User: The target is a bacterial TetR family transcriptional regulator: MGVLADTARTRLQQAAVDLFGERGFDSTTAAEIAARAGVTERTFFRHFADKREVLFDGQAVLLEALLAAIDDIPPDAPPLGTLFRAFRSVCPLLDANRPFSEPRQAVISATPALQERELAKTAALAAALAQALRARGVPDDRAAFAAQIGMAVFAHVTVDWLEKSEPGLTDRLDRAEQDLKTLL

The starting nanobody, numbered sequentially along its chain, is: QVQLVESGGGSVQAGGSLRLSCAASGSGSVFFRMGWYRQAPGKQRELVAAISYAGTTKYADFVKGRFTISRDNAKNTVYLQMNSLKPEDTAVYYCKAKAVNINDPTRIYDYWGQGTQVTVSS

Here is the predicted structure of the unmutated complex.
């Protein structure tokens, strides 16, 4: 999600993150977010079902980028290795969106209901990646297993990266993949 | 605005080599996948090679190890080294890039260059 974008949707996202950080999630209303963004509350609900969903708008683009990356990888590559290569290929997108993602993550970490939503979104991404692996001929059990492990690692690595400046996300992914091999 | 500028096309005899370059520019754009397509007269445009920001490559079957794609992320430039060229490689070669712009991060955009002619004579 872009901090610098100048659309009604992105202004609402930035306003929400700012207000949630200033006042807390529970104390912030959709009307206040809309006012801060310079739009009406009606415009807010045109874009988002509720104030929670403002923080969870980036999944479709990330998934599309991951699927494009998977399509570039030889179909006989190991399933989990395929996912790590795809994760590395989208790192520049995550880097570019970091100014929004950092304060977003701080709000989620402070808010149990948002943590639950984040877990649900991670599970949905894992399911989509499993389907992509199945479409490449990976057996069902292996596809689900690889996707669940891969997304758990990717989510963990991303959160840790947002909390600490160094090392960079690509280096973190490389280390995590190597660590995974030693845990087996 | 995003701009893709191809260079390096031209005419060579069969067995020769050419190196194509494509420089991508655009404020706020992140080019996470770049590649080359080609179109011969009367045929559909087809993938030649693609490369991700992380360096993962994909090649069309007809390449058979003759072409190598690479990129310089600092310059947002993708290269196609074409060796052992054959008359059937004659086509217009188009650079393609997939990008997200930080000012419109809700969409992935596909961009195409204007193309560069490659002609291989026997």
């Amino acid at each position: 999600m872009g901090v610098l974008a100048d659309t009604a949707r992105t202004r609402l996202q930035q306003a929400a993150v700012d207000l949630f950080g200033e006042r807390g999630f529970d104390s912030t209303t959709a009307a206040e977010i809309a006012a801060r963004a310079g739009v009406t509350e009606r415009t807010f609900f045109r874009h988002f079902a509720d104030k929670r969903e403002v923080l969870f708008d980036g999944q479709a683009v990330l998934l599309e980028a991951l699927l494009a990356a998977i399509d570039d990888i030889p179909p006989d590559a190991p399933p989990l290795g395929t996912l790590f290569r795809a994760f590395r290929s989208v790192c520049p997108l995550l880097d570019a969106n970091r100014p929004f993602s950092e304060p977003r993550q701080a709000v989620i970490s402070a808010t149990p209901a948002l943590q639950e939503r984040e877990l649900a979104k991670t599970a949905a991404l894992a399911a989509a990646l499993a389907q992509a692996l199945r479409a490449r001929g990976v057996p069902d059990d292996r596809a689900a297993f690889a996707a669940q492990i891969g997304m758990a690692v990717f989510a963990h690595v991303t959160v840790d990266w947002l909390e600490k400046s160094e090392p960079g996300l690509t280096d973190r992914l490389d280390r995590a993949e190597q660590d995974l091999k030693t845990l087996l | 605005q995003v701009q893709l500028v191809e260079s390096g096309g031209g005419s060579v005899q069969a067995g020769g080599s050419l190196r194509l370059s494509c420089a991508a520019s655009g404020s706020g754009s992140v080019f996470f996948r770049m590649g080359w397509y080609r179109q011969a007269p009367g045929k559909q445009r087809e993938l030649v090679a693609a490369i991700s920001y992380a360096g993962t490559t994909k090649y069309a079957d007809f390449v058979k190890g003759r072409f190598t794609i690479s990129r310089d992320n600092a310059k947002n430039t993708v290269y196609l080294q074409m060796n052992s060229l054959k008359p059937e490689d004659t086509a217009v070669y188009y650079c393609k890039a997939k990008a997200v712009n930080i000012n419109d991060p809700t969409r992935i955009y596909d961009y195409w260059g204007q193309g560069t002619q490659v002609t291989v004579s026997s």

All structures and binding effects here are computed predictions, not measurements.

Weaker or stronger: the binder with D104A+R107K?

Model: Predicted weaker. In the starting binder's CDR3, D104 has no lasting target contact and R107 only grazes target V61. The variant has no reliable pose, and such sparse contacts don't explain why.

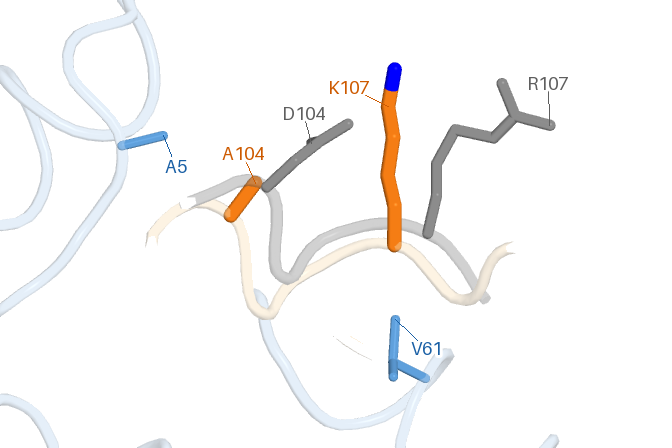
R107K and D104A near target A5 and V61, with old side chains gray, new ones orange and target residues blue. Dashes in these pictures mark polar contacts in a single prediction; some don't hold up in repeat predictions, and the text doesn't count them.

User: What outcome is expected for Y53K+N103Y?

Model: Likely much weaker binding, with no dependable pose. Y53 in CDR2 rests on target P92, while N103 in CDR3 skims target L4, A5 and D6. Lysine may cover proline less well than a ring does, but either edit could be responsible.

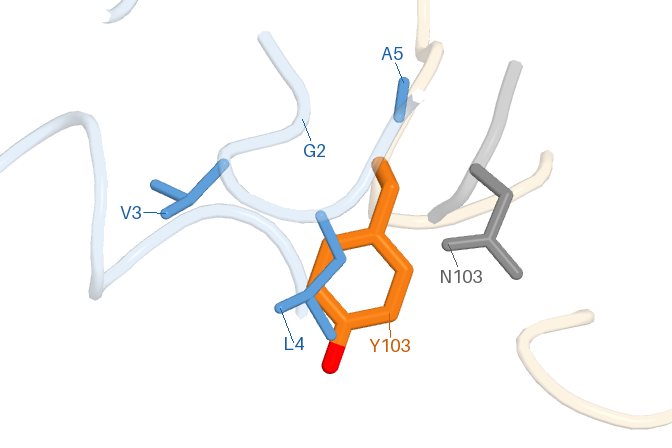
N103Y, overlaid on the earlier pose, near target G2, V3, L4 and A5.

User: Can I order F32H+T56Q without worrying about losing binding?

Model: No, predicted binding drops sharply and the pose becomes uncertain. F32 in CDR1 lies against target A65 and L93, a nonpolar patch that may suit histidine poorly. Glutamine also lengthens the side chain at CDR2's T56, which meets target D72.

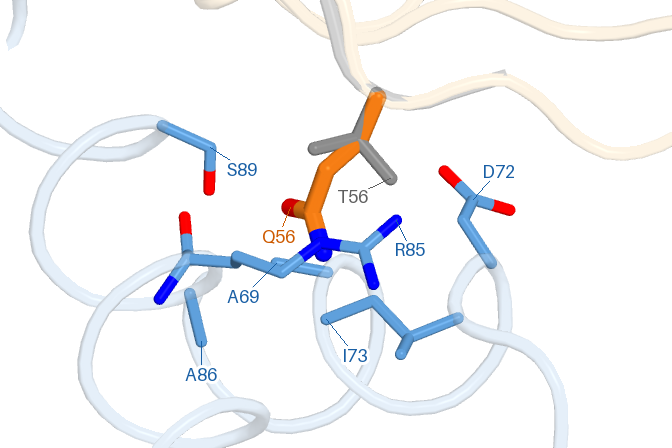
T56Q, overlaid on the earlier pose, near target D72, I73, R85 and S89.

User: Weaker or stronger with T56K+T106S+I108L?

Model: Much weaker, as modelled, with no settled pose. Binder T56 meets target D72, T106 brushes target R9, D57 and V61, and I108 covers target V61, E64 and A65. Leucine's different branching may fit poorly, or lysine may be repelled by nearby target R85.

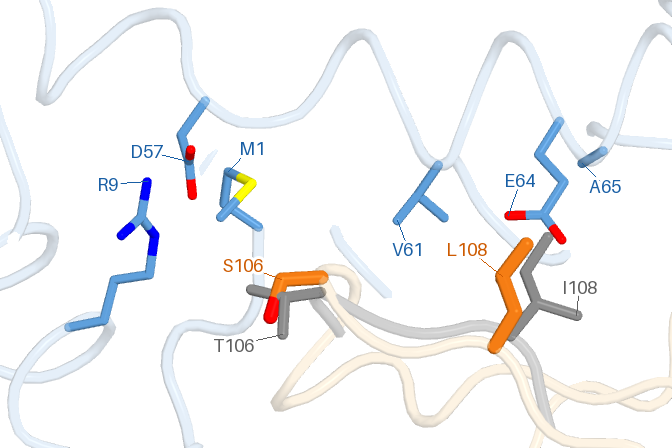
I108L and T106S, overlaid on the earlier pose, near target R9, D57, V61, E64 and A65.

User: Report the expected outcome of F32N+T57I.

Model: Likely severely impaired, without a trustworthy pose. Binder T57 hardly reaches target D72, whereas asparagine replaces the ring contacting target A65 and L93. Polarity at position 32 is again a suspect, though not isolated.

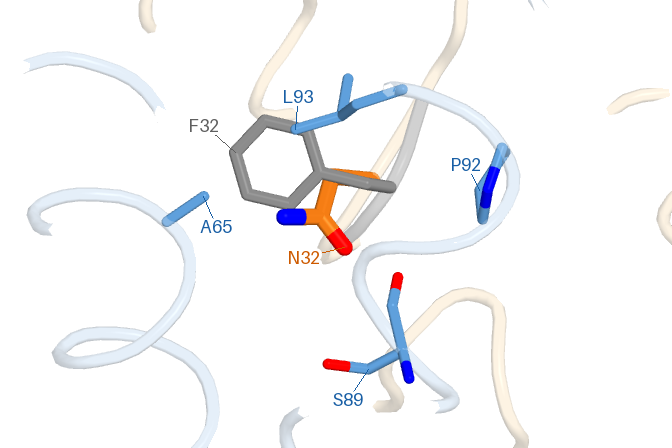
F32N, overlaid on the earlier pose, near target A65, S89, P92 and L93.

User: Can I order F32P+S52V+Y53R without losing binding?

Model: No, a large loss is predicted, and no clear pose emerges. The binder gives up the rings facing target A65, L93 and P92, along with the small S52 beside target S89. Proline may also distort CDR1.

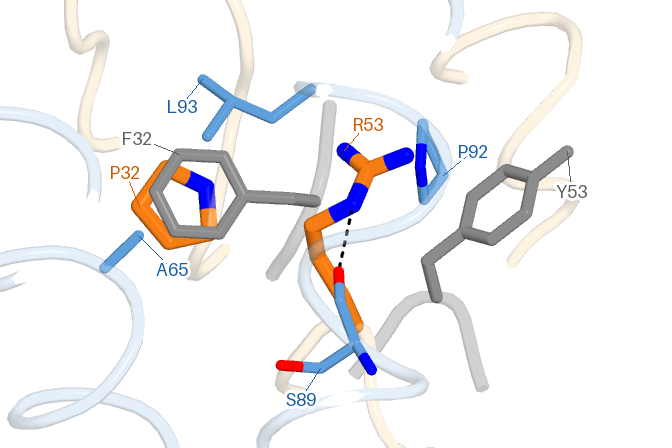
F32P and Y53R near target A65, S89, P92 and L93.

User: Does T57N+R107K make it weaker or stronger?

Model: Neither, by prediction, so the starting design remains the current lead. The new residues graze target D72 and V61 as before, though binder A54 loses contact with target S89. Since R107K is tolerated here, D104A is the likelier cause of the first step's loss.

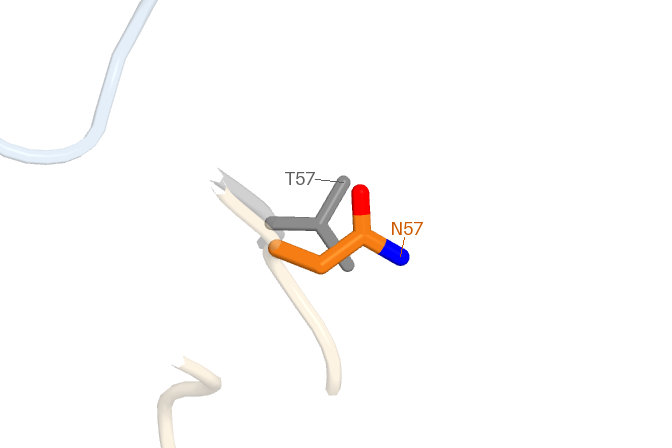
T57N, with no target residue close enough to be drawn.

User: What is expected from P105F+T106H?

Model: Likely much stronger binding, and this becomes the current lead. In CDR3, P105 only skims target T10 and V61, but F105 lies against target L93, A96 and N97. H106 turns a glancing position into firm contact with target D6 and R9. Both rings plausibly bury more surface, so neither gets sole credit.

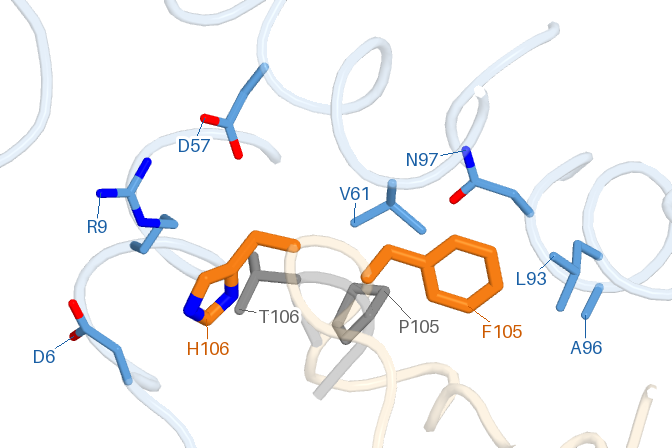
P105F and T106H near target D6, R9, L93, A96 and N97.

User: Can I order S52F+I102P and keep binding?

Model: No, modelled binding falls steeply. Binder F52 reaches target A69, D72 and S89, where serine only brushes S89, and binder K58 gains a salt bridge to D72. But P102 loses isoleucine's contact with target A96. That loss, a stiffened CDR3 or crowding by F52 may outweigh the gains.

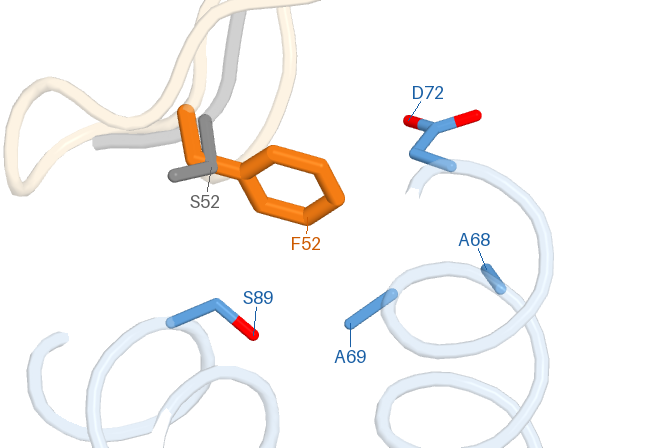
S52F near target A68, A69, D72 and S89.

User: Weaker or stronger with Y53H+K58L+R107L?

Model: Predicted far weaker. Binder H53 still meets target P92, and L107 still grazes target V61. L58 keeps contact with target D72 but loses lysine's hydrogen bond to the target D71 backbone. Removing a positive charge beside these acids is a plausible cause, though the other edits may contribute.

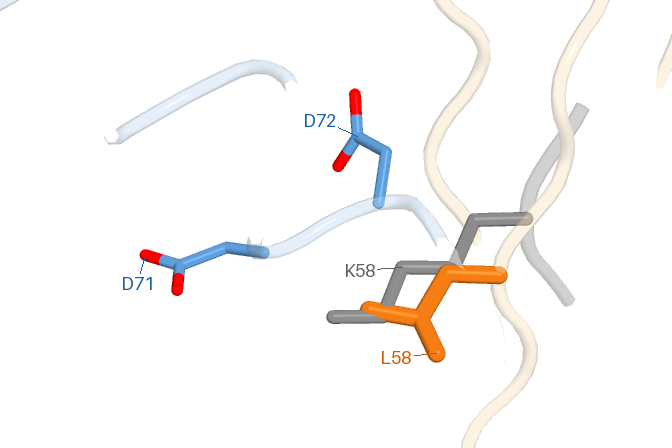
K58L beside target D71 and D72.

User: Report the expected outcome of F32V+T56D against the current lead.

Model: Likely improved, and both edits carry forward. In the current lead, T56 just brushes target I73 and R85; D56 contacts target D72 and I73 and forms a salt bridge with R85. V32 keeps target L93 but gives up A65, so a ring is not essential there.

Elsewhere, binder Y53 gains contact with target S89, A54's backbone hydrogen-bonds to S89, and V100 reaches target V61, while K58 loses contact with target D72. The new charge pair may drive the gain, but it isn't isolated.

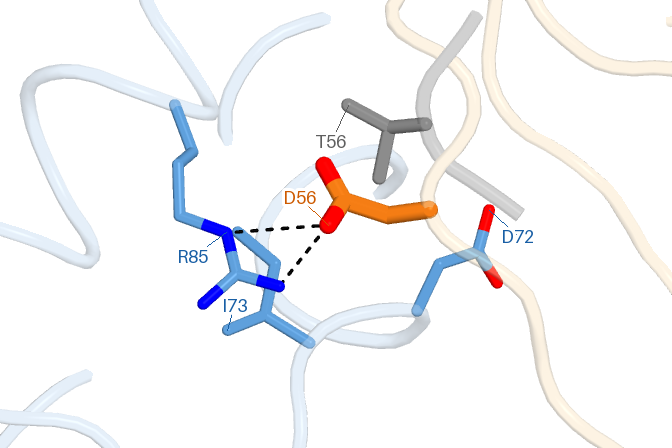
T56D near target D72, I73 and R85.

User: Can I order I102L+F105M without worrying about binding?

Model: Yes, predicted binding holds steady, and the current lead stays. Binder L102 meets target A96 as isoleucine does. M105 keeps target N97 but loses L93. This patch seems to accept more than one sizeable hydrophobic side chain.

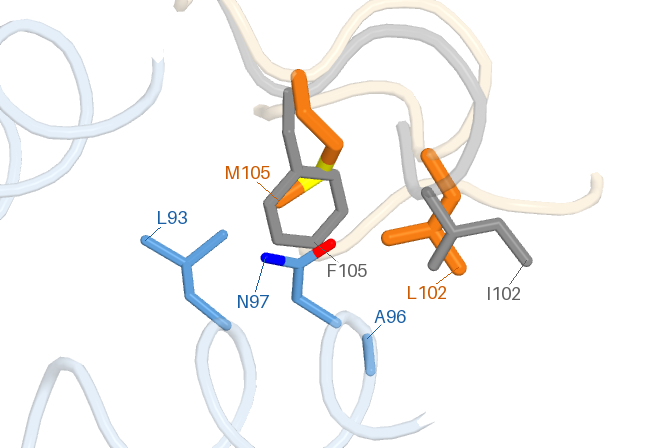
F105M and I102L near target L93, A96 and N97.

User: Weaker or stronger with A54I+K98T?

Model: Computed to be weaker. Binder I54 adds target R85 to alanine's contacts with R88 and S89, but the hydrogen bonds from binder positions 54 and 52 to S89 disappear. In CDR3, T98 loses lysine's contact with target A68. Extra bulk may displace CDR2, while threonine seems too short to reach.

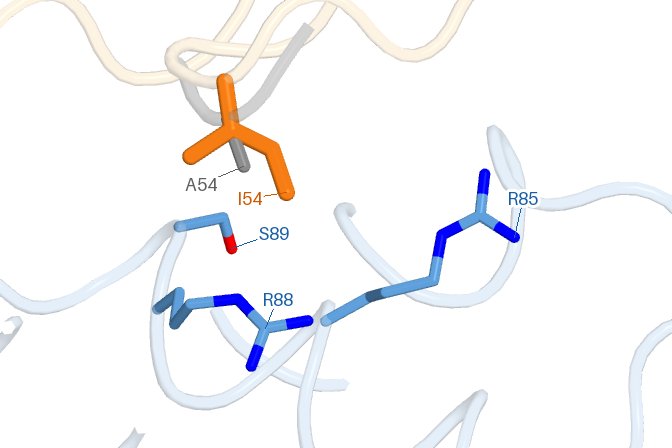
A54I near target R85, R88 and S89.

User: What outcome is expected for Y53F+D56I+F105P?

Model: Likely far worse, with no reliable pose. Isoleucine cannot form D56's salt bridge with target R85, and proline removes the ring against target L93 and N97. Binder Y53, beside target S89 and P92, loses only its hydroxyl. Undoing parts of two earlier gains plausibly explains the drop.

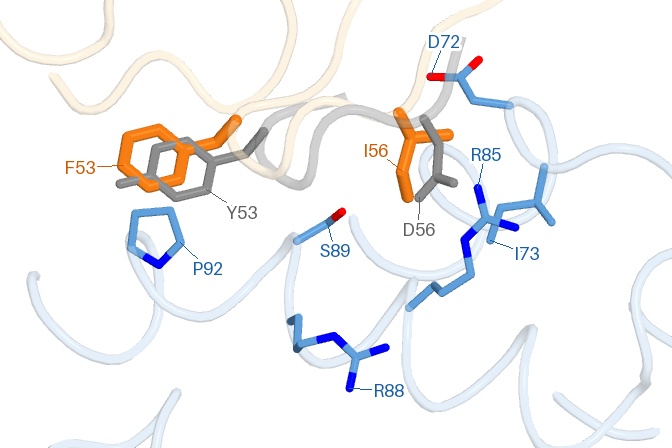
D56I and Y53F near target D72, I73, R85, S89 and P92.

User: Can I order G28S+S29F+R107E without losing binding?

Model: Yes, binding is predicted to improve, and this becomes the current lead. CDR1 positions 28 and 29 make no lasting target contact before or after, and E107 grazes target V61 as arginine does. Binder H106 gains a hydrogen bond to target D57. The edited residues' own contacts don't explain the gain, so it may be indirect.

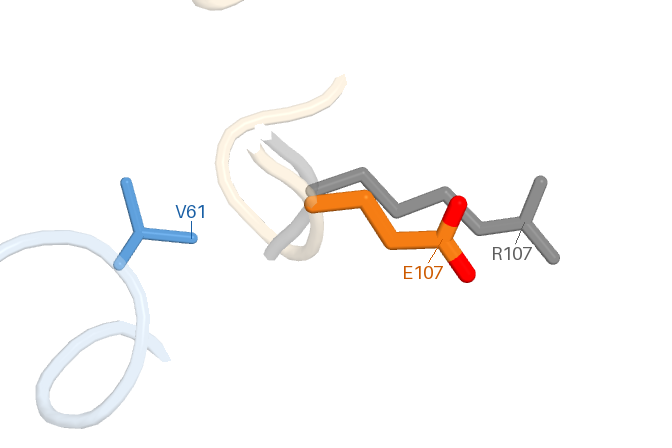
R107E near target V61.

User: Weaker or stronger with I51P+S52K+Y53H?

Model: Predicted much weaker, with no dependable pose. Binder I51 only brushes target D72, but S52 hydrogen-bonds to target S89 and, through backbone, to D72, while Y53 covers S89 and P92. Proline could bend CDR2, lysine could crowd serine's site, and histidine offers a smaller ring.

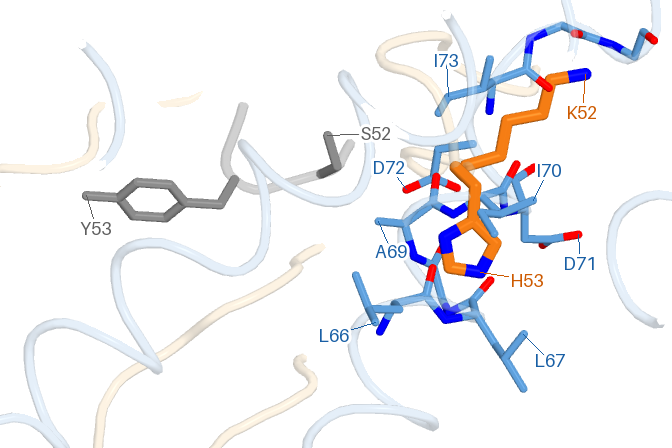
Y53H and S52K, overlaid on the earlier pose, near target A68, A69, D71, D72 and I73.

User: Which design is best overall?

Model: The current lead, carrying G28S+S29F+F32V+T56D+P105F+T106H+R107E, has a confidently modelled interface and far better predicted binding than the start: QVQLVESGGGSVQAGGSLRLSCAASGSSFVFVRMGWYRQAPGKQRELVAAISYAGDTKYADFVKGRFTISRDNAKNTVYLQMNSLKPEDTAVYYCKAKAVNINDFHEIYDYWGQGTQVTVSS

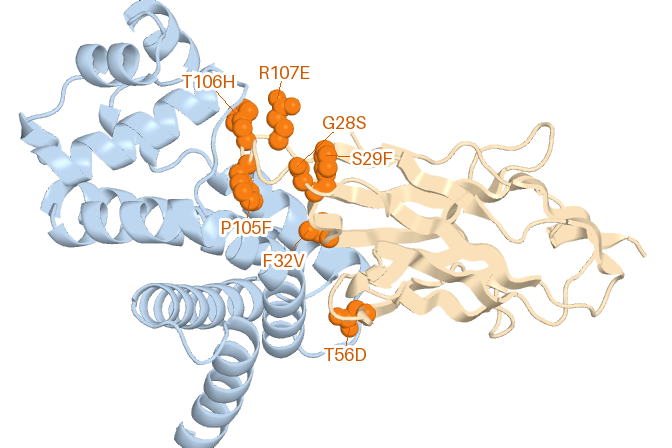
The final complex, with the target pale blue, the binder pale orange and side chains changed from the start as orange spheres.

User: What does this target want from a binder?

Model: The predictions favor hydrophobic cover over target P92, L93 and A96, supplied by binder V30, Y53, V100, I102 and F105, with I108 against target E64 and A65. Leucine at binder 102 and methionine at 105 are tolerated together, and valine suffices at 32.

They also favor matched charges: binder D56 against target R85, R33 and K58 against the acidic D71 and D72 patch, and K98 against target E64. Small binder residues at 52 and 54 appear to preserve hydrogen bonds to target S89. Binder H106 meets target R9 and D57, and D104, which ends up against target T10, seems worth keeping.

The predictions discourage polar residues at binder 32, bulk at 52 or 54, replacing Y53, removing the charges at 56, 58 or 98, and proline at 32, 51, 102 or 105. Every step combines edits, so these preferences for single positions remain inferences.